Nanobody mutations against a bacterial nucleotidyltransferase domain protein

The target is a bacterial polymerase beta nucleotidyltransferase domain-containing protein.

Target sequence: MVTEIYINRIKEILQKHLTNNEKVFIFGSSVDGEKFGDVDLAVVSEQSVDERIMRQIREDLEESTLPYKFDLVDINQTNDPFRTRVLNGPKLWII

Starting nanobody, numbered sequentially rather than by an antibody scheme: QVQLVESGGGLVQPGGSLRLSCAASGFTFSDYSMNWVRQPPGKGLEWVSAISERGSYVYYADSVEGRFTIIRDNDKKMVYLQMTSLKTEDTAVYYCARVEGIFPGSDASRIDPEGQGTQVTVSS

Folding the sequences together gives this model.
């Protein structure tokens, strides 16, 4: 579960590195009730995002004061079963 | 005491429109995301839509995306569901619910309705 205040902070970190051409959603519903759970982020764009940019985002998320463990993926670099499952599943678009 | 009172349901033809209302009292409304869930005849609860605490983020189930709009008014402690292009599969009892934070929609099993709901029937 992610509150609007934390979503806004995640969005700020992402927008520091991404352009206006990428979309981002949260997936992998965590319903265990823990306040500090995992947050899975997917980046969607026409082309894969530069790996240096992805690394910078991961570092900024890890070094943030946000109370989550982040897993960030580029949809274009996932295998087909995973991609199909994620794109057809619940999504929380933040960008 | 927490109260959520749903209203605005009714009988409509396919392609019609309805606006549901939910009046909240007994809690700090702006601390919660507000959700709509529905229970079709003979089925379990199904998540429909969510709106974040201040309204900056709205989310919809795929089955209603583009047809339903969720709105909240924190001054009046109200949440609304504007429904258009209604289909027979939208027939259900609709409930509003409060949740701490927002999650990727679809897990209505974690949402406990607190009100009586309002019946929406879409039929020729």
């Amino acid at each position: 579960m992610v509150t609007e205040i934390y979503i806004n902070r995640i969005k700020e970190i992402l927008q520091k590195h991404l352009t206006n051409n990428e979309k981002v959603f949260i997936f992998g519903s965590s319903v265990d009730g823990e306040k500090f759970g995992d947050v899975d982020l997917a980046v969607v764009s026409e082309q894969s995002v530069d790996e240096r940019i992805m690394r910078q985002i991961r570092e900024d998320l890890e070094e943030s004061t946000l109370p989550y463990k982040f897993d960030l993926v580029d949809i274009n670099q996932t295998n087909d079963p995973f991609r199909t499952r994620v794109l057809n599943g619940p999504k929380l678009w933040i960008i | 005491q927490v109260q959520l009172v749903e209203s605005g349901g009714g009988l409509v033809q396919p392609g019609g429109s309805l606006r549901l209302s939910c009046a909240a009292s007994g809690f700090t409304f702006s601390d919660y995301s507000m959700n709509w869930v529905r229970q079709p005849p003979g089925k379990g609860l199904e998540w429909v839509s969510a709106i974040s605490e201040r309204g900056s983020y709205v989310y919809y189930a795929d089955s209603v995306e583009g047809r339903f709009t969720i709105i909240r008014d924190n001054d009046k402690k109200m949440v609304y569901l504007q429904m258009t292009s209604l289909k027979t599969e939208d027939t259900a009892v609709y409930y509003c619910a409060r949740v701490e934070g927002i999650f990727p929609g679809s897990d209505a099993s974690r949402i406990d309705p607190e009100g009586q709901g309002t019946q929406v029937t879409v039929s020729s």

All structures and effects on binding described here are computed predictions, not laboratory measurements.

Trial 1. The binder takes three mutations: Y to E at position 57, P to A at 104 and G to N at 105. Y57 lies against target E4 and I7 and hydrogen bonds to N8, P104 rests on target I26 and F27, and G105 grazes target P90. Predicted binding is greatly reduced, and no reliable complex emerges. Lost nonpolar surface and a new negative charge near target E4 are plausible causes.

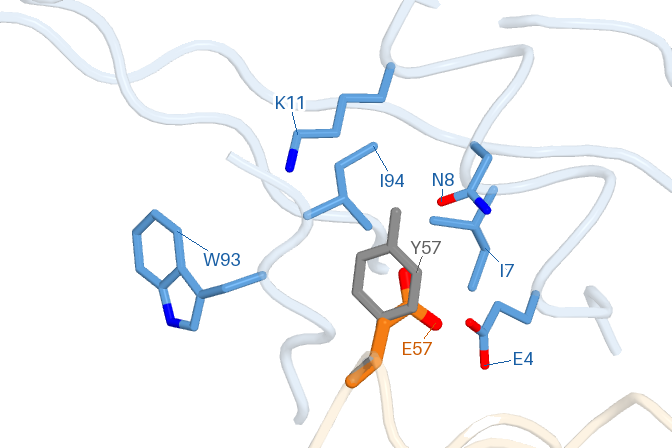
Y to E at position 57, overlaid on the earlier pose, with the old side chain gray, the new one orange and target residues, including E4, I7 and N8, blue. Each close-up shows one of several predicted models, with close polar atoms joined by dashes; the text counts only contacts that most of the models share.

Trial 2. Again from the starting design, the mutation is F to W at position 103, where the phenyl ring contacts target M1. Predicted binding is essentially unchanged, so the mutation is not kept. W103 retains the contact and also reaches target G33, suggesting that a larger ring fits here but adds little.

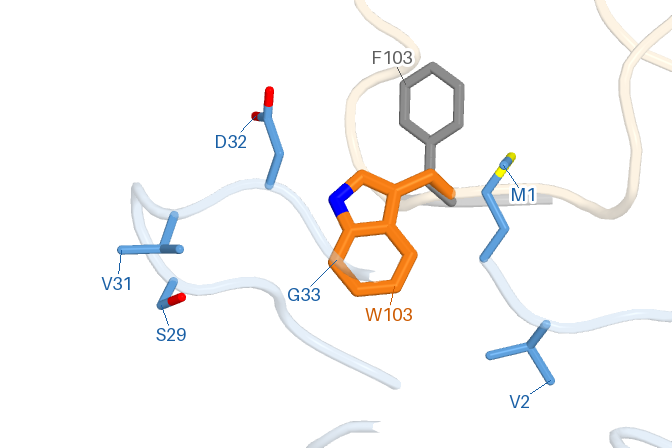
F to W at position 103, beside target M1 and G33.

Trial 3. Binder S52, which touches and hydrogen bonds to target E4, is replaced: S to F at position 52. Predicted binding is reduced. The binder's placement becomes uncertain, perhaps because phenylalanine puts a bulky ring beside a carboxylate and offers it no hydrogen bond donor.

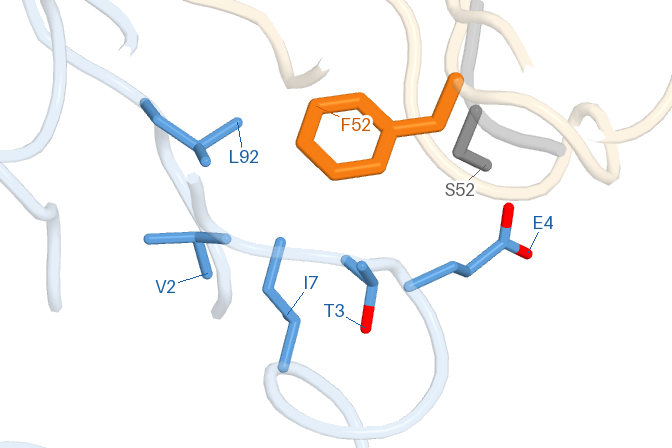
S to F at position 52, near target T3, E4 and I7.

Trial 4. G to H at position 101 is paired with R to K at 110. Both original residues make only faint contact, G101 with target M1, V2 and T3, and R110 with target V31 and D32. The pair reduces predicted binding and leaves no dependable structure. Histidine may crowd the start of the target chain, though its effect cannot be separated from the lysine's.

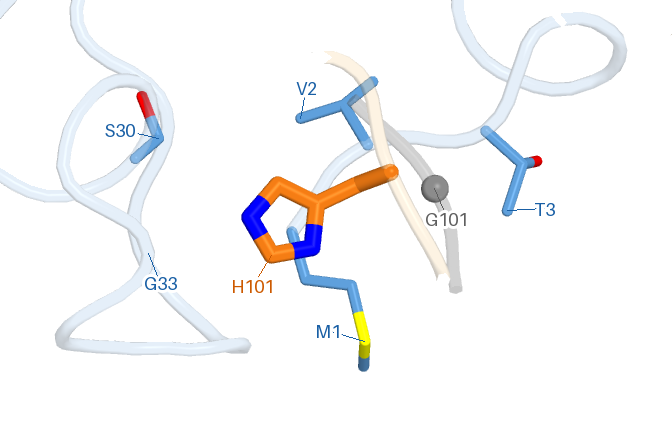
G to H at position 101, alongside target M1, V2 and T3.

Trial 5. The mutations are S to V at position 56 and P to I at 104. S56 touches and hydrogen bonds to target E4, while P104 sits on target I26 and F27. Predicted binding is reduced, with the new contacts unresolved. Valine removes a hydroxyl and isoleucine releases proline's backbone restraint; either could matter.

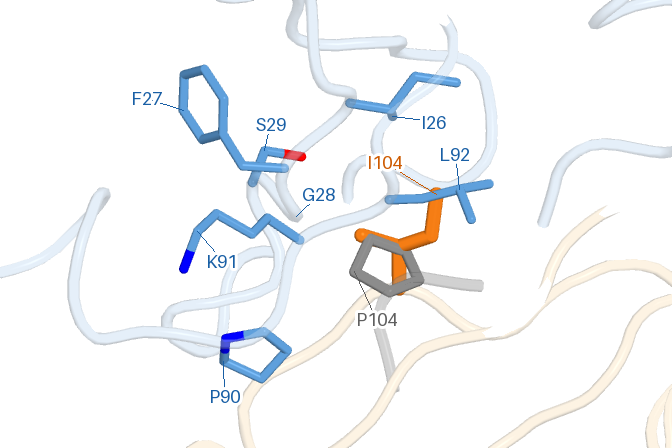
P to I at position 104, with target I26, F27 and L92.

Trial 6. G to V at position 101 alone adds a side chain where the binder skims target M1, V2 and T3. This reduces predicted binding. No trustworthy pose is available, but a branched residue may be too bulky or too stiff for this point in the loop.

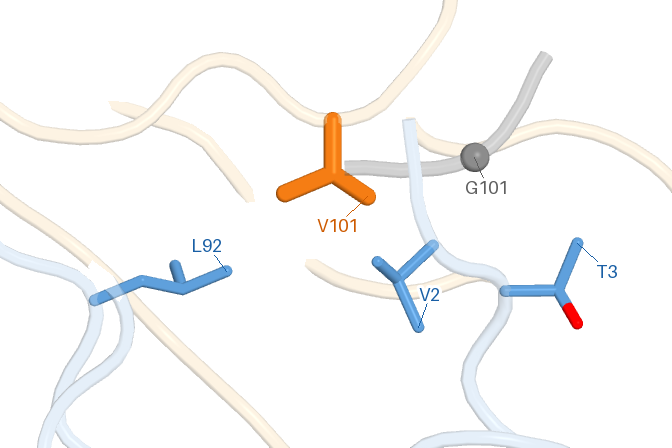
G to V at position 101, overlaid on the earlier pose near target V2, T3 and L92.

Trial 7. S to N at position 52 comes with F to W at 103, altering residues that contact target E4 and M1, respectively. Predicted binding is sharply reduced, and the binder has no convincing placement. Since W103 alone is neutral in trial 2, N52 is the likelier cause. Asparagine can donate hydrogen bonds, so serine's small size may matter as much as its polarity.

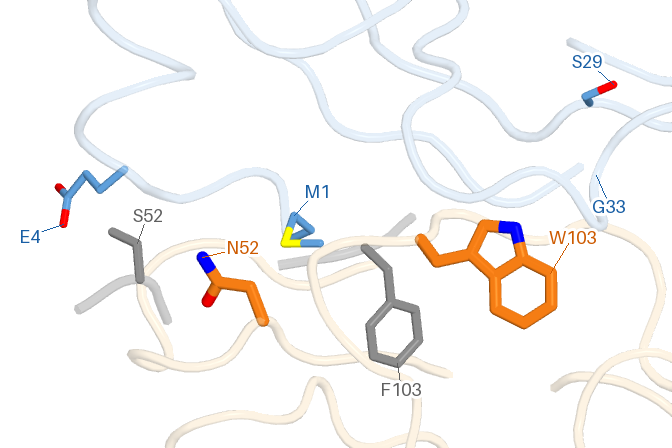
F to W at position 103 and S to N at 52, with target M1 and E4.

Trial 8. The mutation is I to F at position 102. I102 forms a backbone-to-backbone hydrogen bond with target V2 and leans its side chain on target L92. Predicted binding is reduced. The resulting geometry is uncertain, but a rigid ring may fit poorly where the two backbones come so close.

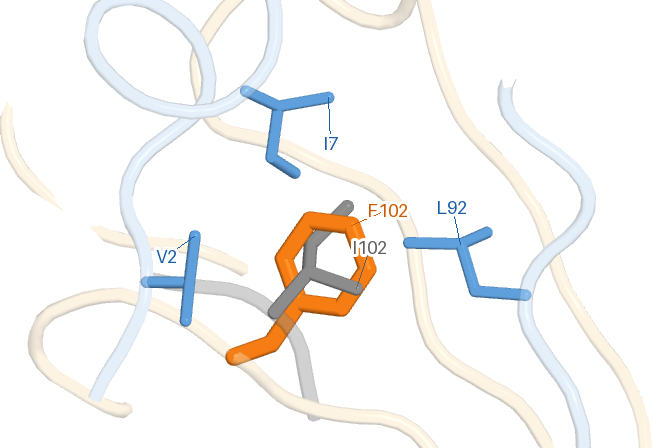
I to F at position 102, among target V2, I7 and L92.

Trial 9. This trial combines Y to F at position 59, I to T at 102 and R to K at 110. Y59 contacts target L92 and W93 and hydrogen bonds to the W93 backbone; I102 meets target V2 and L92; R110 brushes target V31 and D32. Together they reduce predicted binding, giving no reliable pose. The missing tyrosine hydroxyl or the smaller, more polar residue at 102 could be responsible.

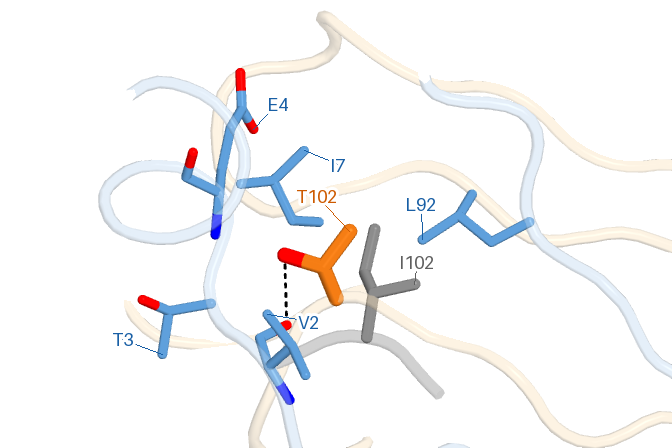
I to T at position 102, facing target V2, I7 and L92.

Trial 10. R to S at position 54 accompanies Y to I at 57. R54 touches target E4 and bonds to it through the binder backbone, while Y57 spans target E4, I7 and N8. Predicted binding is reduced, and the starting design remains the best design so far. The new contacts are unclear, but isoleucine cannot reproduce tyrosine's reach or side-chain hydrogen bonding, which may explain the loss.

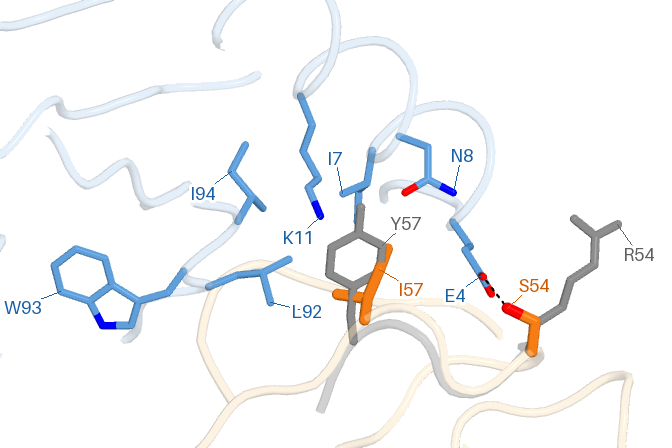
Y to I at position 57 and R to S at 54, near target E4, I7 and N8.

Trial 11. The mutations are V to L at position 99 and P to F at 104. V99 contacts target M1, and P104 contacts target I26 and F27. Predicted binding is greatly improved, making this the best design so far. L99 stays on target M1, and F104 settles against target V2, I26 and L92. The binder shifts, bringing its W47 onto target P90 and its Y57 onto target L92 and I94, while its Y59 loses the bond to target W93. Fuller coverage of this hydrophobic surface probably explains the gain, although neither mutation is tested alone.

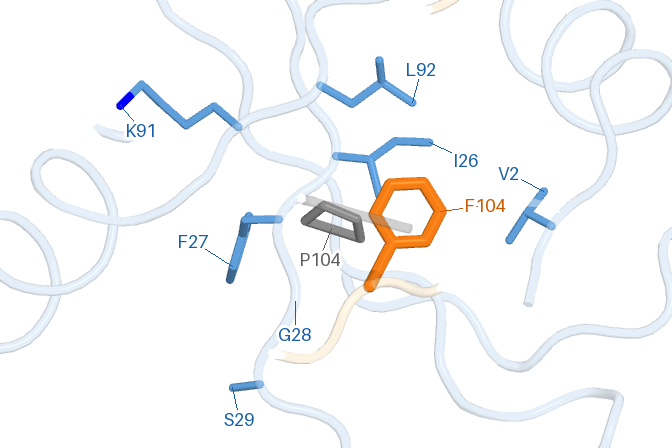
P to F at position 104, with target V2, I26, F27 and L92.

Trial 12. With L99 and F104 carried forward, the mutation is G to K at position 55, whose backbone hydrogen bonds to target E4. Predicted binding is strongly reduced, with no credible pose. Although lysine complements the charge of glutamate, this turn may need a backbone shape that glycine adopts most easily.

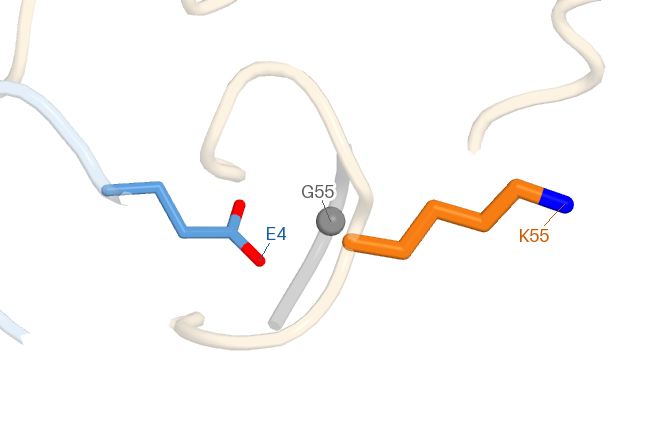
G to K at position 55, beside target E4.

Trial 13. Y to N at position 59 replaces a ring that now lies along target P90, K91 and L92. Predicted binding is improved, and this becomes the best design so far. N59 hydrogen bonds to the backbone of target K91 and still touches L92. Binder F104 trades target V2 for K91, while binder W47 and Y57 lose target P90 and L92, respectively. The new hydrogen bond may outweigh the lost packing.

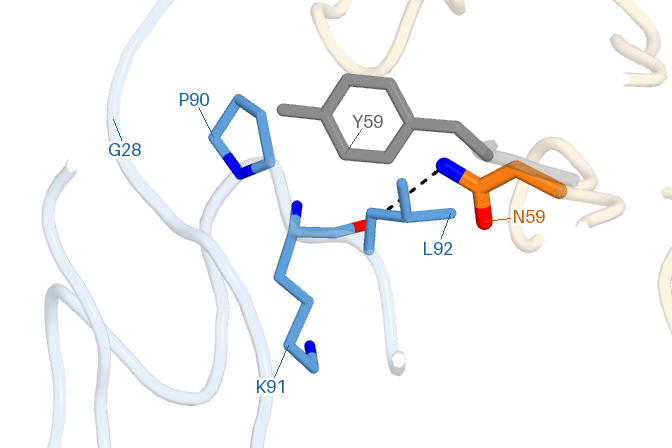
Y to N at position 59, next to target P90, K91 and L92.

Trial 14. L to I at position 99 and F to P at 103 change two residues that rest on target M1. The result is reduced predicted binding, and neither is kept. Both replacements still touch M1, and binder D107 gains packing and a hydrogen bond there, while binder F104 loses target K91. These contacts do not clearly explain the decline; proline may strain the loop.

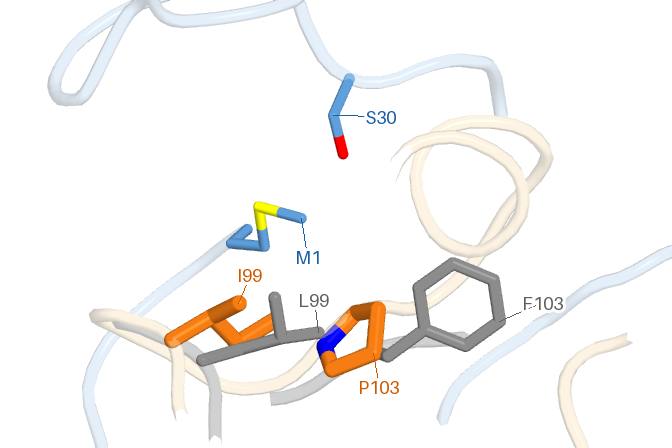
F to P at position 103 and L to I at 99, with target M1 and S30.

Trial 15. S to K at position 56 is combined with L to F at 99. S56 bonds to target E4 through both backbone and side chain, and L99 contacts target M1. Predicted binding is about unchanged, so the trial 13 design stands. K56 exchanges the side-chain bond to target E4 for one to N8, but approaches the like charge of target K11. F99 only grazes target D32, binder F103 moves from target M1 to D32, and binder F104 gains target V2 and V31 while losing F27. Gains and losses appear to cancel.

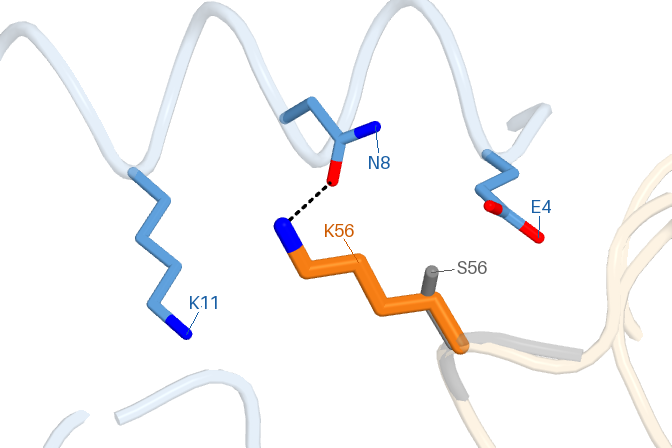
S to K at position 56, near target E4, N8 and K11.

Trial 16. The mutations are R to S at position 54, N to Y at 59 and F to Y at 103. Beforehand, R54 contacts target E4, N59 contacts target K91 and L92, and F103 contacts target M1. Predicted binding is improved, and all three enter the best design so far. S54 adds a side-chain hydrogen bond to target E4, which gains a backbone bond from binder E53 and loses those from G55 and S56. Y59 covers target P90, K91 and L92 and now bonds to the G28 backbone. Y103 stays on target M1, and binder W47 and Y57 regain target P90 and L92. Because asparagine beats tyrosine in trial 13, the preference at 59 may depend on context, or the other mutations may supply the gain.

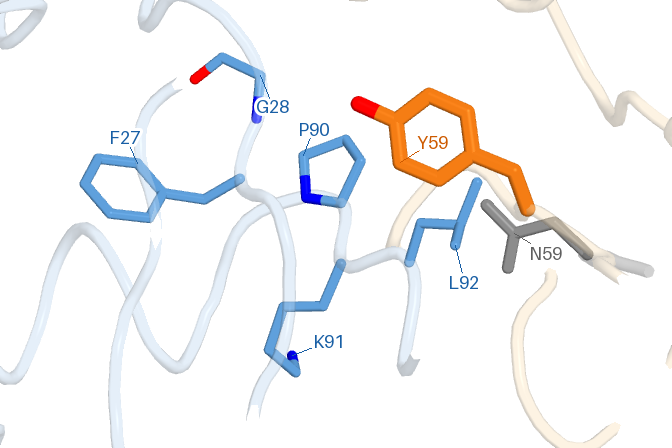
N to Y at position 59, with target G28, P90, K91 and L92.

Trial 17. Y to T at position 59 joins G to L at 101 and I to L at 102. Y59 bridges target G28 and P90 through L92, G101 skims target M1 through T3, and I102 meets target V2 and L92. Predicted binding is greatly reduced. L101 packs against target M1 and T3 and L102 preserves the isoleucine's contacts, but T59 keeps only target L92. Binder W47 and D62 lose target P90 and N88, and binder E53 loses its bond to the target E4 backbone. Removing the ring and enlarging position 101 may both unsettle the interface.

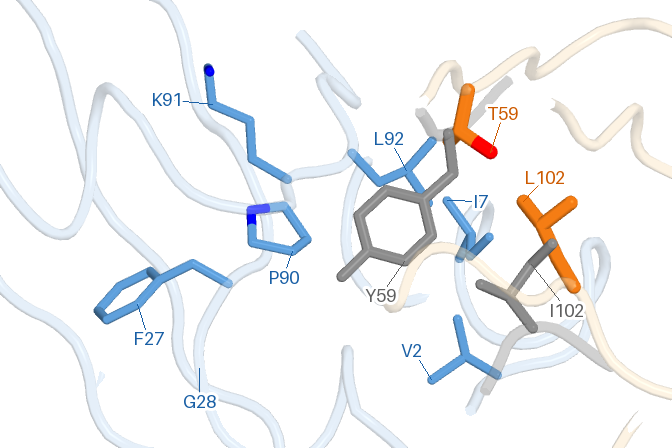
Y to T at position 59 and I to L at 102, near target V2, G28, P90 and L92.

Trial 18. Three neighbors change in the trial 16 design: G to N at position 55, S to N at 56 and Y to R at 57. G55 lightly touches target E4, S56 hydrogen bonds to it, and Y57 contacts target E4, I7, N8, L92 and I94. Predicted binding is heavily reduced, and no dependable complex results. The turn may be distorted, and arginine probably suits the nonpolar patch less well than tyrosine.

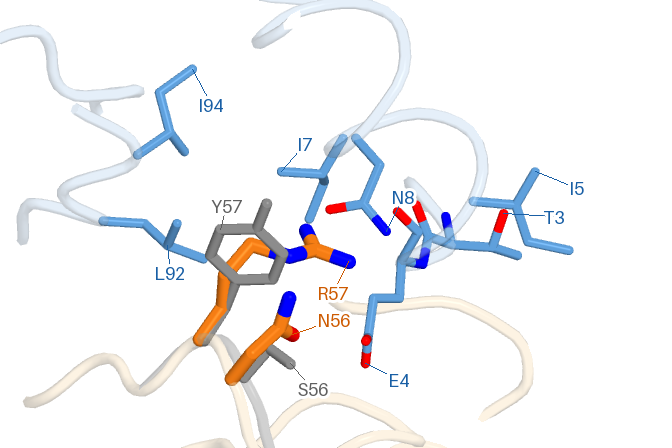
Y to R at position 57 and S to N at 56, overlaid on the earlier pose beside target E4, I7, N8 and I94.

Trial 19. The mutations are V to T at position 58, L to V at 99 and D to N at 107. V58 brushes target K91 and L92, L99 rests on target M1, and D107 has no persistent target contact. Predicted binding is reduced by a wide margin. T58 grazes target L92, and neither V99 nor N107 holds a contact. Binder W47 and Y57 lose target P90 and L92, and binder Y59 loses its bond to target G28. Shortening residue 99 may contribute, but valine reaches target M1 in the starting pose, so indirect effects of the other mutations are also plausible.

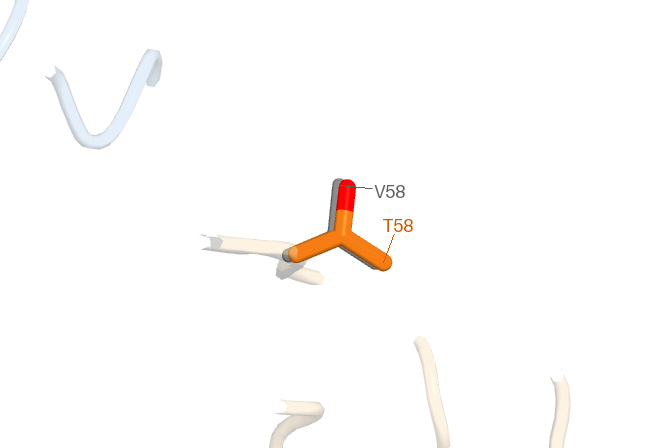
V to T at position 58, with no target residue near enough to draw.

The best design overall comes from trial 16, with predicted binding greatly improved over the start. It carries R to S at position 54, V to L at 99, F to Y at 103 and P to F at 104, and position 59 is back to its original tyrosine.

Final sequence: QVQLVESGGGLVQPGGSLRLSCAASGFTFSDYSMNWVRQPPGKGLEWVSAISESGSYVYYADSVEGRFTIIRDNDKKMVYLQMTSLKTEDTAVYYCARLEGIYFGSDASRIDPEGQGTQVTVSS

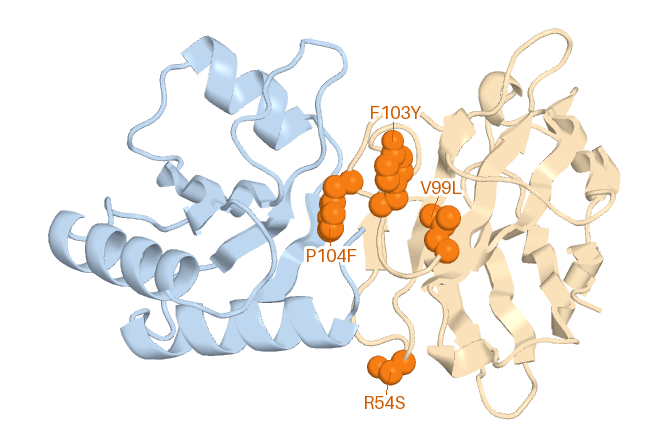
The final complex, with the target pale blue, the binder pale orange and side chains that differ from the start as orange spheres.

The predictions favor a binder that surrounds target E4 with small hydrogen bond donors: serines at 52, 54 and 56, supported by the backbone at 53 and 54, with glycine kept at 55. On the nonpolar surface around target L92, they favor aromatic side chains. Binder Y57 covers target I7, L92 and I94 while bonding to N8, and binder F104 contacts target V2, I26 and L92 while pairing its backbone with S29. Position 59 does best with a side chain that can bond to the target backbone, either tyrosine or asparagine.

At the start of the target chain, the predictions favor binder L99 and an aromatic residue at 103 against target M1, glycine at 101, and I102 pairing its backbone with target V2. They disfavor larger side chains at 52, 55 and 101, and phenylalanine at 102. Replacing binder Y57 or placing proline at 103 also accompanies reduced predicted binding, though those changes are only tested alongside other mutations.